Side-chain requirements of a nanobody against the ubiquitin-like domain of Arabidopsis ubiquitin carboxyl-terminal hydrolase 6

The nanobody covers a β-sheet face of its target, the ubiquitin-like domain of ubiquitin carboxyl-terminal hydrolase 6 from Arabidopsis thaliana. Methionines give this face a hydrophobic centre, bordered by basic side chains and glycine-containing loops. All structures and outcomes described here are computed rather than measured.

Target sequence: PTVSVKWQKKVLDGIEIDVSLPPYVFKAQLYDLTGVPPERQKIMVKGGLLKDDGDWAAIGVKDGQKLMMMGTADEI

Starting nanobody: QVQLVESGGGLVQAGGSLRLSCAASGFTSSPYAMAWFRRAPGKEREFVAAIDVQNGRTFYTDSVKGRFTISRDHAKNTVSLQMNSLRPEDTAVYYCATDVRGAYEFYWGQGTRVTVSA

Co-folded model of the target and the binder:
């Protein structure tokens, strides 16, 4: 499925989730886009925060779903 | 400077209710989201609830869904957690948290203690 992720005042559209891969792969995509490292990503899904080894099927992410992320980017 | 001040904690019997509040001040830009976390004795801090302050969308951990309601007061720029049907396992120090620009870590409040007796 394809989702959007709202982070701060940005909305990242068209993010494809491969549900056959662990959620940490999705977190790596968001790191590339936002600079927030996976260990600081707080991604809100059904049931709480998205876990790196969570089960996408139990979470039930739908095409077009709008997710929210909290986290601070890496800055040097 | 950013300040988060929690209030509303206390001692309550199982089945009872409490309402926690979090007042945010000192931001150079408005917070985009606020969350409640809790730490039970001997345990790590865990997520409870979050709200997107801009659009009001809410998120909950499974153990509190249906019992806790996070909300915001647009006029006062505060976020509240209404806790109903409290259980002894809800006993914890509850912390309000947010991420703000220019920081690598969340800002955390001092916490407010909630004790639920059987």

Residues are numbered sequentially along each chain, not by an antibody scheme. Initially, binder residues Ala33, Ala35, Phe47, Ala50, Phe59 and Phe106 cover the target's Met44, Met68 and Met70, while CDR2 and CDR3 add polar contacts. Each step mutates the parent, meaning the best design so far, and only an improved variant replaces it.

Step 1. In silico, Tyr32Ala + Ala50Phe should greatly lower affinity for the target. In the parent, Tyr32 of CDR1 rests against target Gln8 and Lys9, and Ala50 of CDR2 against Met44. The variant cannot be placed reliably on the target. Lost loop packing and crowding at the centre are both plausible causes, which this step cannot separate.

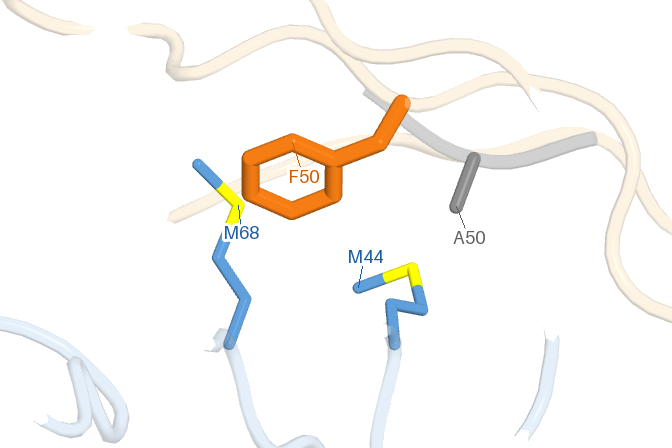
Ala50Phe beside target Met44 and Met68, with the old side chain in gray, the new one in orange and target residues in blue. The close-ups each come from a single predicted structure, whose polar contacts are dashed; a bond that most other predictions lack is treated as absent in the text.

Step 2. Here Tyr104Met lowers predicted binding. Tyr104 of CDR3 forms backbone hydrogen bonds to target Arg40 and Thr72 and lies against Asp74, whereas the variant yields no dependable complex. Methionine has the same backbone groups, so the ring may help hold this loop in position.

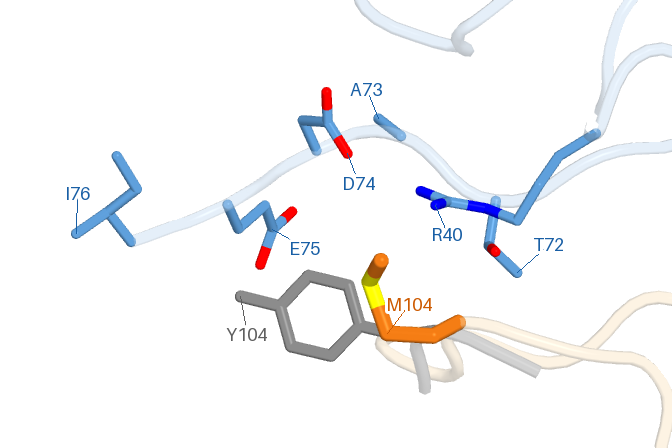
Tyr104Met laid onto the parent's pose, near target Arg40, Thr72 and Asp74.

Step 3. Of the parent and the Phe59Trp variant, the better predicted binder is the variant. This CDR2 residue keeps its contacts with target Met44 and Met68 and adds Val45, suggesting that the larger indole covers the hydrophobic patch more fully. Elsewhere, binder Phe37 gains contact with target Lys42, while binder Arg57 stops packing against Lys66. The variant becomes the parent.

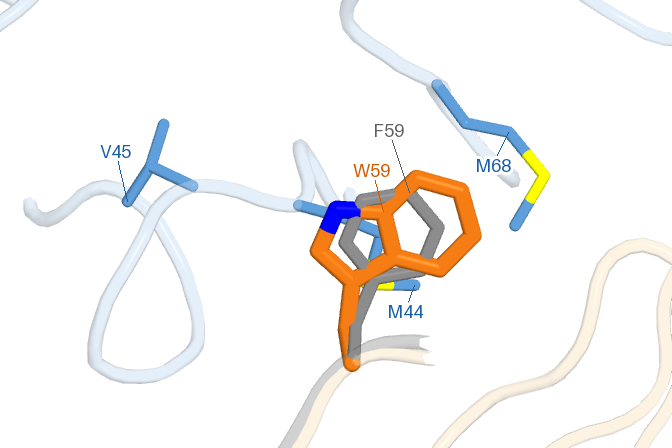
Phe59Trp with target Met44, Val45 and Met68.

Step 4. Consider Asp52Thr + Arg101Ile. Relative to the parent, predicted affinity is sharply lowered. Asp52 of CDR2 forms a salt bridge with target Lys6 and contacts Met68, whereas Arg101 of CDR3 only grazes Gln8. The variant's binding mode is uncertain. Loss of the salt bridge is the likelier cause, although neither mutation is tested alone.

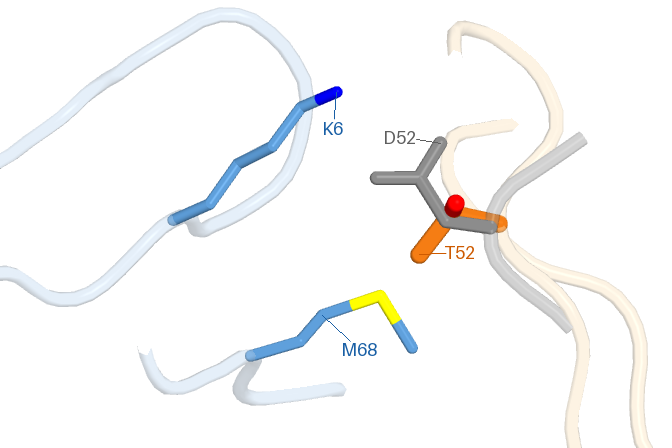
Asp52Thr laid onto the parent's pose, near target Lys6 and Met68.

Step 5. In silico, Asp99Val should weaken binding severely. Asp99 of CDR3 sits against target Met70 and Gly71 and hydrogen-bonds to the Gly71 backbone. A valine side chain cannot make that bond, which may explain why no credible complex emerges.

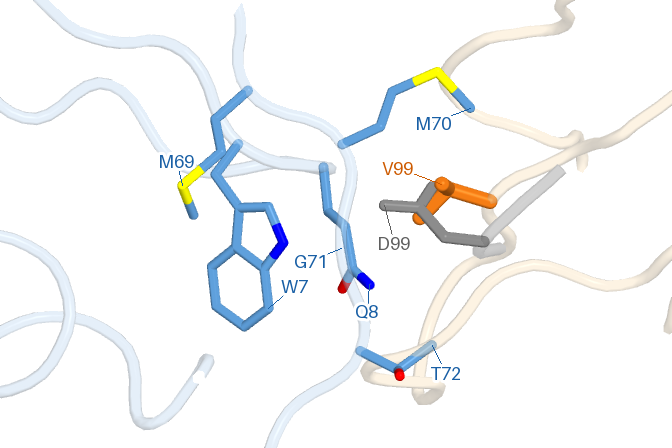
Asp99Val laid onto the parent's pose, near target Met70, Gly71 and Thr72.

Step 6. Here Ile51Val reduces modelled binding. Ile51 of CDR2 only brushes target Met68, and valine makes no consistent contact. The backbone hydrogen bond between binder Tyr60 and target Gly48 also disappears, so the effect may be indirect, through the internal packing that supports CDR2.

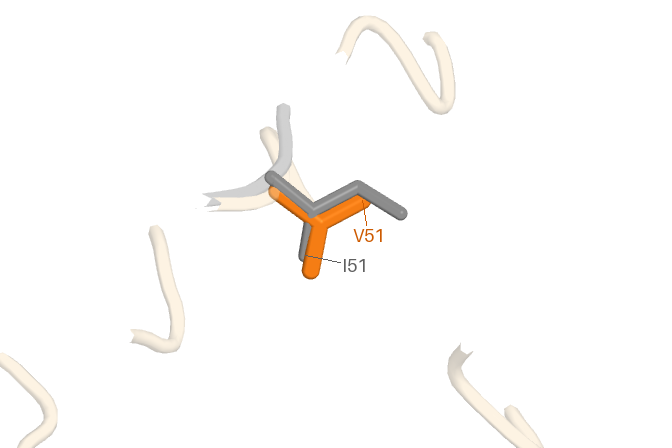
Ile51Val, with no target residue close enough to be drawn.

Step 7. Between the parent and the Met34Ile + Glu105Asp variant, stronger binding is expected of the variant. Before and after, residue 34 of CDR1 makes marginal contact with target Met70, as does residue 105 of CDR3 with Thr72. Binder Arg57 regains its packing against target Lys66, but the contacts do not show which mutation helps. Both are carried forward.

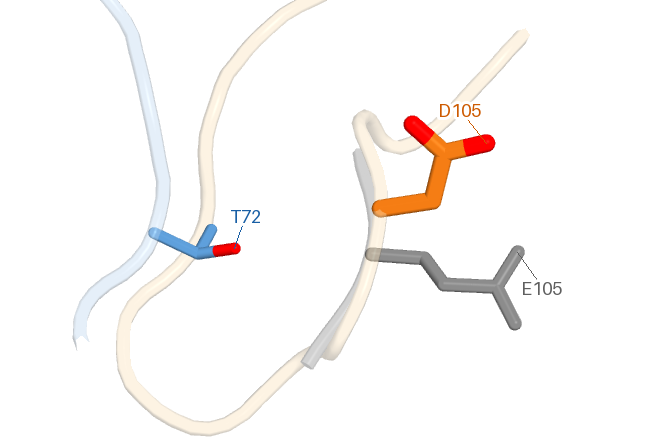
Glu105Asp beside target Thr72.

Step 8. Consider Asp105Asn. Computed affinity falls far below that of the parent. The faint contact with target Thr72 persists, but binder Tyr104 loses its backbone hydrogen bond to target Arg40. Asparagine is nearly the same shape as aspartate but neutral, so a negative charge, which the earlier glutamate also carries, probably suits this basic surface.

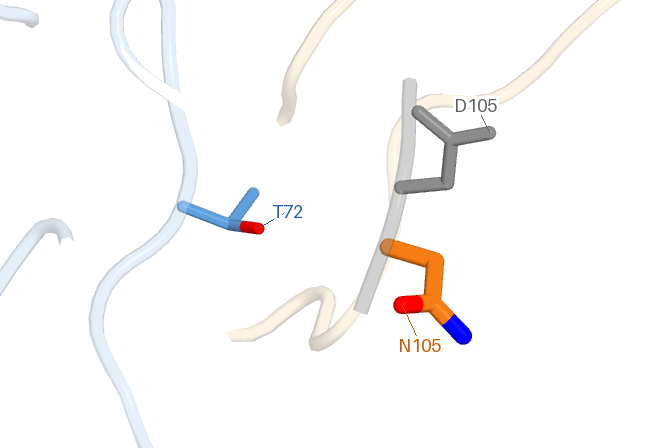
Asp105Asn beside target Thr72.

Step 9. In silico, Tyr32Leu should lower affinity greatly. The tyrosine lies along target Gln8 and Lys9, and with leucine the binder has no well-defined placement. Hydrophobicity alone seems insufficient, perhaps because a shorter, branched side chain fits this loop poorly.

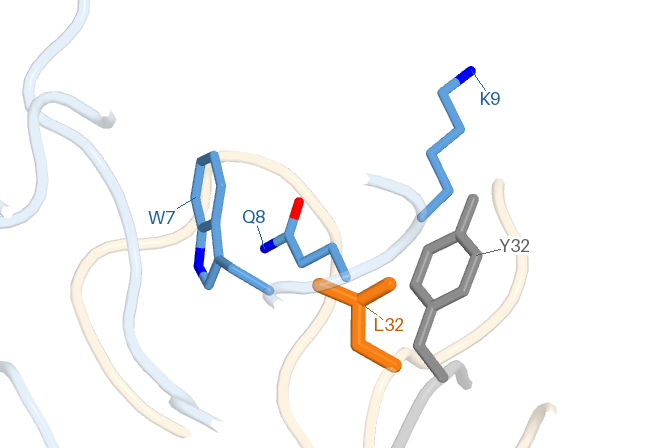
Tyr32Leu laid onto the parent's pose, near target Trp7, Gln8 and Lys9.

Step 10. Here Phe106Leu raises predicted binding. Leucine retains this CDR3 position's contacts with target Lys42 and Met70, while the binder's neighbouring Asp105 gains a salt bridge with Lys42 and a backbone hydrogen bond to Thr72. The smaller side chain may let the loop settle closer to the target. This variant is the new parent.

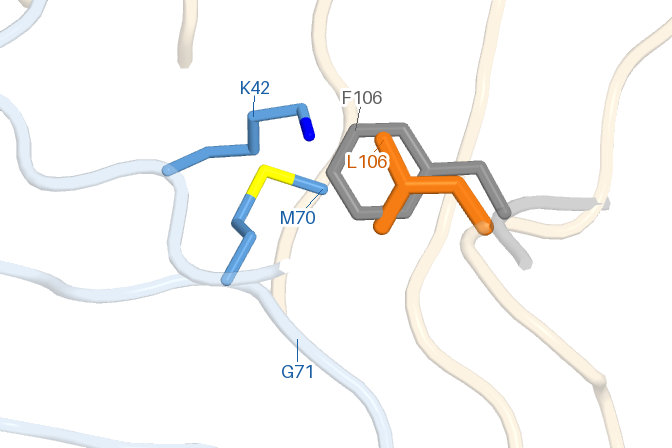
Phe106Leu with target Lys42, Met70 and Gly71.

Step 11. Of the parent and the Ile51Trp + Arg57Trp variant, the better predicted binder is the parent, by a wide margin. Trp57 still contacts target Lys66 and removes a pairing of like charges, while residue 51 still scarcely reaches Met68. Despite some new contacts elsewhere, binder Asp105 loses its bonds to target Lys42 and Thr72, and binder Phe37 leaves target Leu49. Added bulk at either CDR2 position may shift the whole binder.

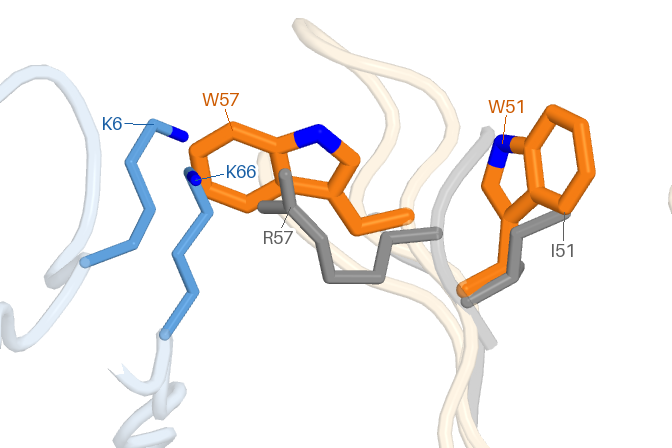
Ile51Trp + Arg57Trp with target Lys6 and Lys66.

Step 12. Consider Trp59Phe. Relative to the parent, expected affinity is lowered. This reversion keeps contact with target Met44 and Met68 but gives up Val45. Backbone hydrogen bonds from binder Tyr60 to target Gly48 and from binder Asp105 to target Thr72 are also lost, so the indole may steady the wider interface.

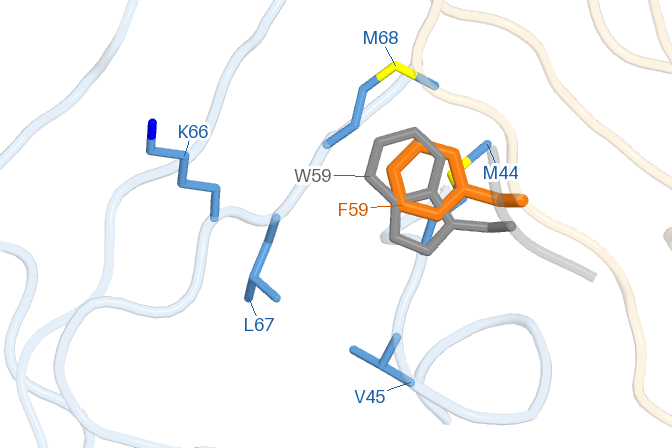
Trp59Phe with target Met44, Val45 and Met68.

Step 13. In silico, Trp59Ser should cause a large loss of affinity. Small, polar serine presumably cannot replace the indole over target Met44, Val45 and Met68, and the variant has no reliable bound arrangement. The ranking at this position follows nonpolar surface area: tryptophan, then phenylalanine, then serine.

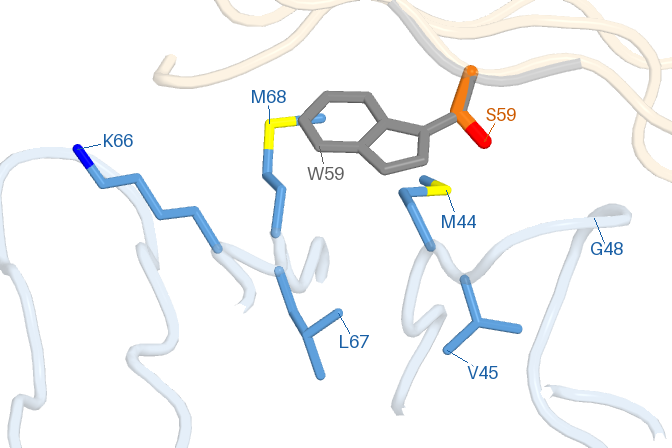
Trp59Ser laid onto the parent's pose, near target Met44, Val45 and Met68.

Step 14. Here Tyr32Arg sharply lowers computed binding. The parent's packing against target Gln8 and Lys9 gives way to an ill-defined complex. Arginine has ample reach, but its positive charge is probably unfavourable beside Lys9.

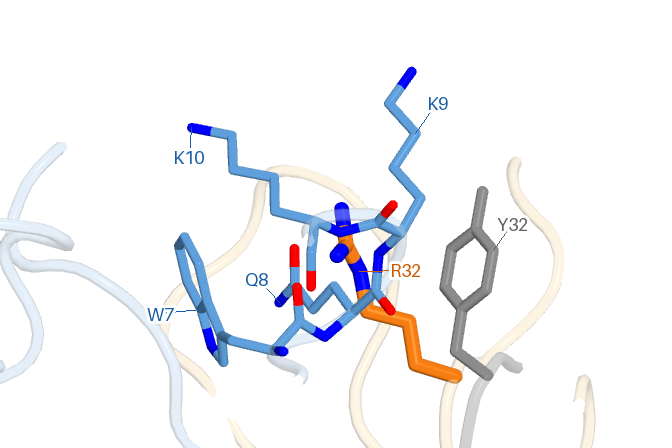
Tyr32Arg laid onto the parent's pose, near target Gln8, Lys9 and Lys10.

Step 15. Of the parent and the Tyr32Met variant, neither is predicted to bind appreciably better. Methionine preserves the packing against target Gln8 and Lys9, although binder Asp52 loses its packing against target Lys6. A ring thus appears dispensable if the side chain is long, neutral and able to follow the loop. The parent keeps Tyr32.

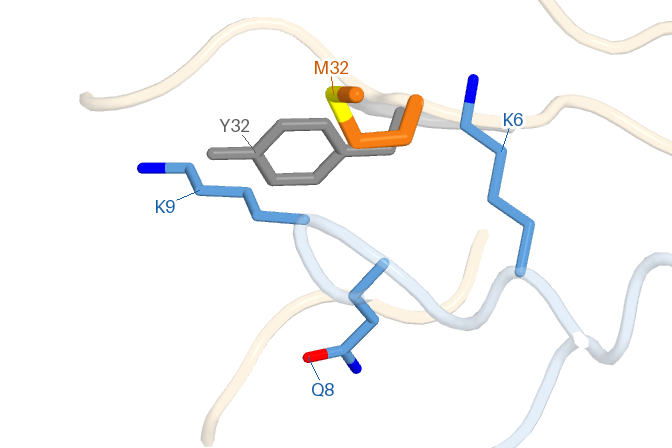
Tyr32Met with target Lys6, Gln8 and Lys9.

Step 16. Consider Ala50Met. Compared with the parent, modelled affinity is greatly reduced. Alanine touches only target Met44, whereas methionine also reaches Met68 and Met70. However, binder Ala33 loses Met68, Trp59 loses Val45, and Asp105 loses its salt bridge with Lys42. The longer side chain probably acts as a wedge, gaining contacts at the expense of the surrounding fit.

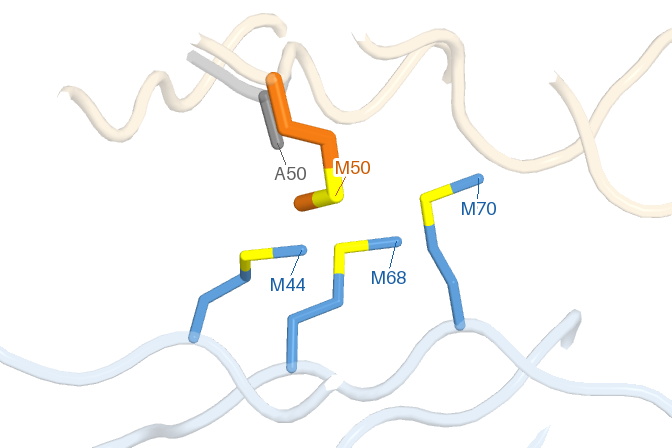
Ala50Met with target Met44, Met68 and Met70.

Step 17. In silico, Asp52Phe should reduce affinity steeply. Aspartate contacts target Lys6 and Met68 and pairs with the lysine's charge, while the variant cannot be positioned with confidence. Like threonine in step 4, phenylalanine is uncharged, which points to the salt bridge, though its bulk may also matter.

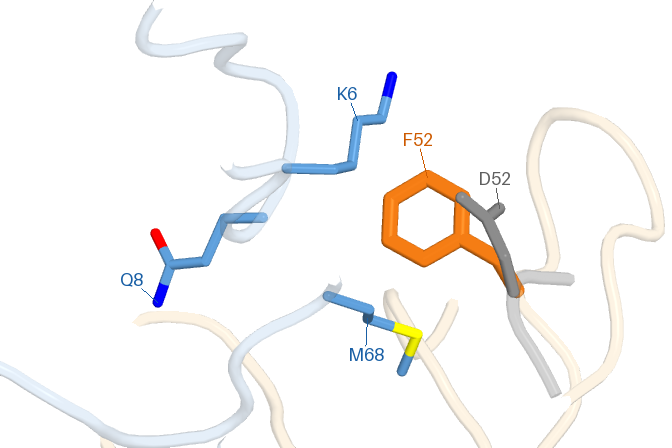
Asp52Phe with target Lys6, Gln8 and Met68.

The best design of the series carries Met34Ile + Phe59Trp + Glu105Asp + Phe106Leu. It is predicted to bind far better than the starting nanobody, and its interface is modelled with moderate confidence.

Final nanobody: QVQLVESGGGLVQAGGSLRLSCAASGFTSSPYAIAWFRRAPGKEREFVAAIDVQNGRTWYTDSVKGRFTISRDHAKNTVSLQMNSLRPEDTAVYYCATDVRGAYDLYWGQGTRVTVSA

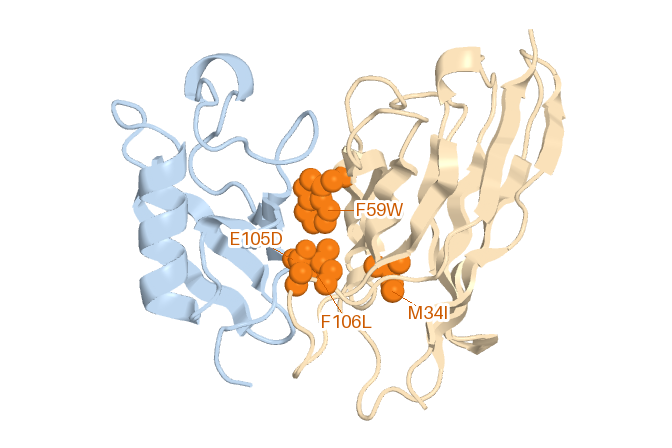
The whole final complex, with the target in pale blue, the binder in pale orange and side chains that differ from the start as orange spheres.

Over the target's methionine patch, the predictions favour closely fitted nonpolar side chains on the binder: a broad tryptophan at 59, leucine rather than phenylalanine at 106, and a small alanine at 50. Ala33, Ala35, Phe37 and Phe47 complete this surface but are not varied. Around it, they favour acidic residues, with Asp52 facing target Lys6, Asp105 facing Lys42 and Asp99 bonding to the Gly71 backbone. Tyrosine or methionine suits binder position 32, and Ile51 and Tyr104 are best retained. The changes they disfavour are added bulk at 50, paired tryptophans at 51 and 57, a smaller residue at 59, leucine or arginine at 32, and removal of the carboxylate at 52, 99 or 105.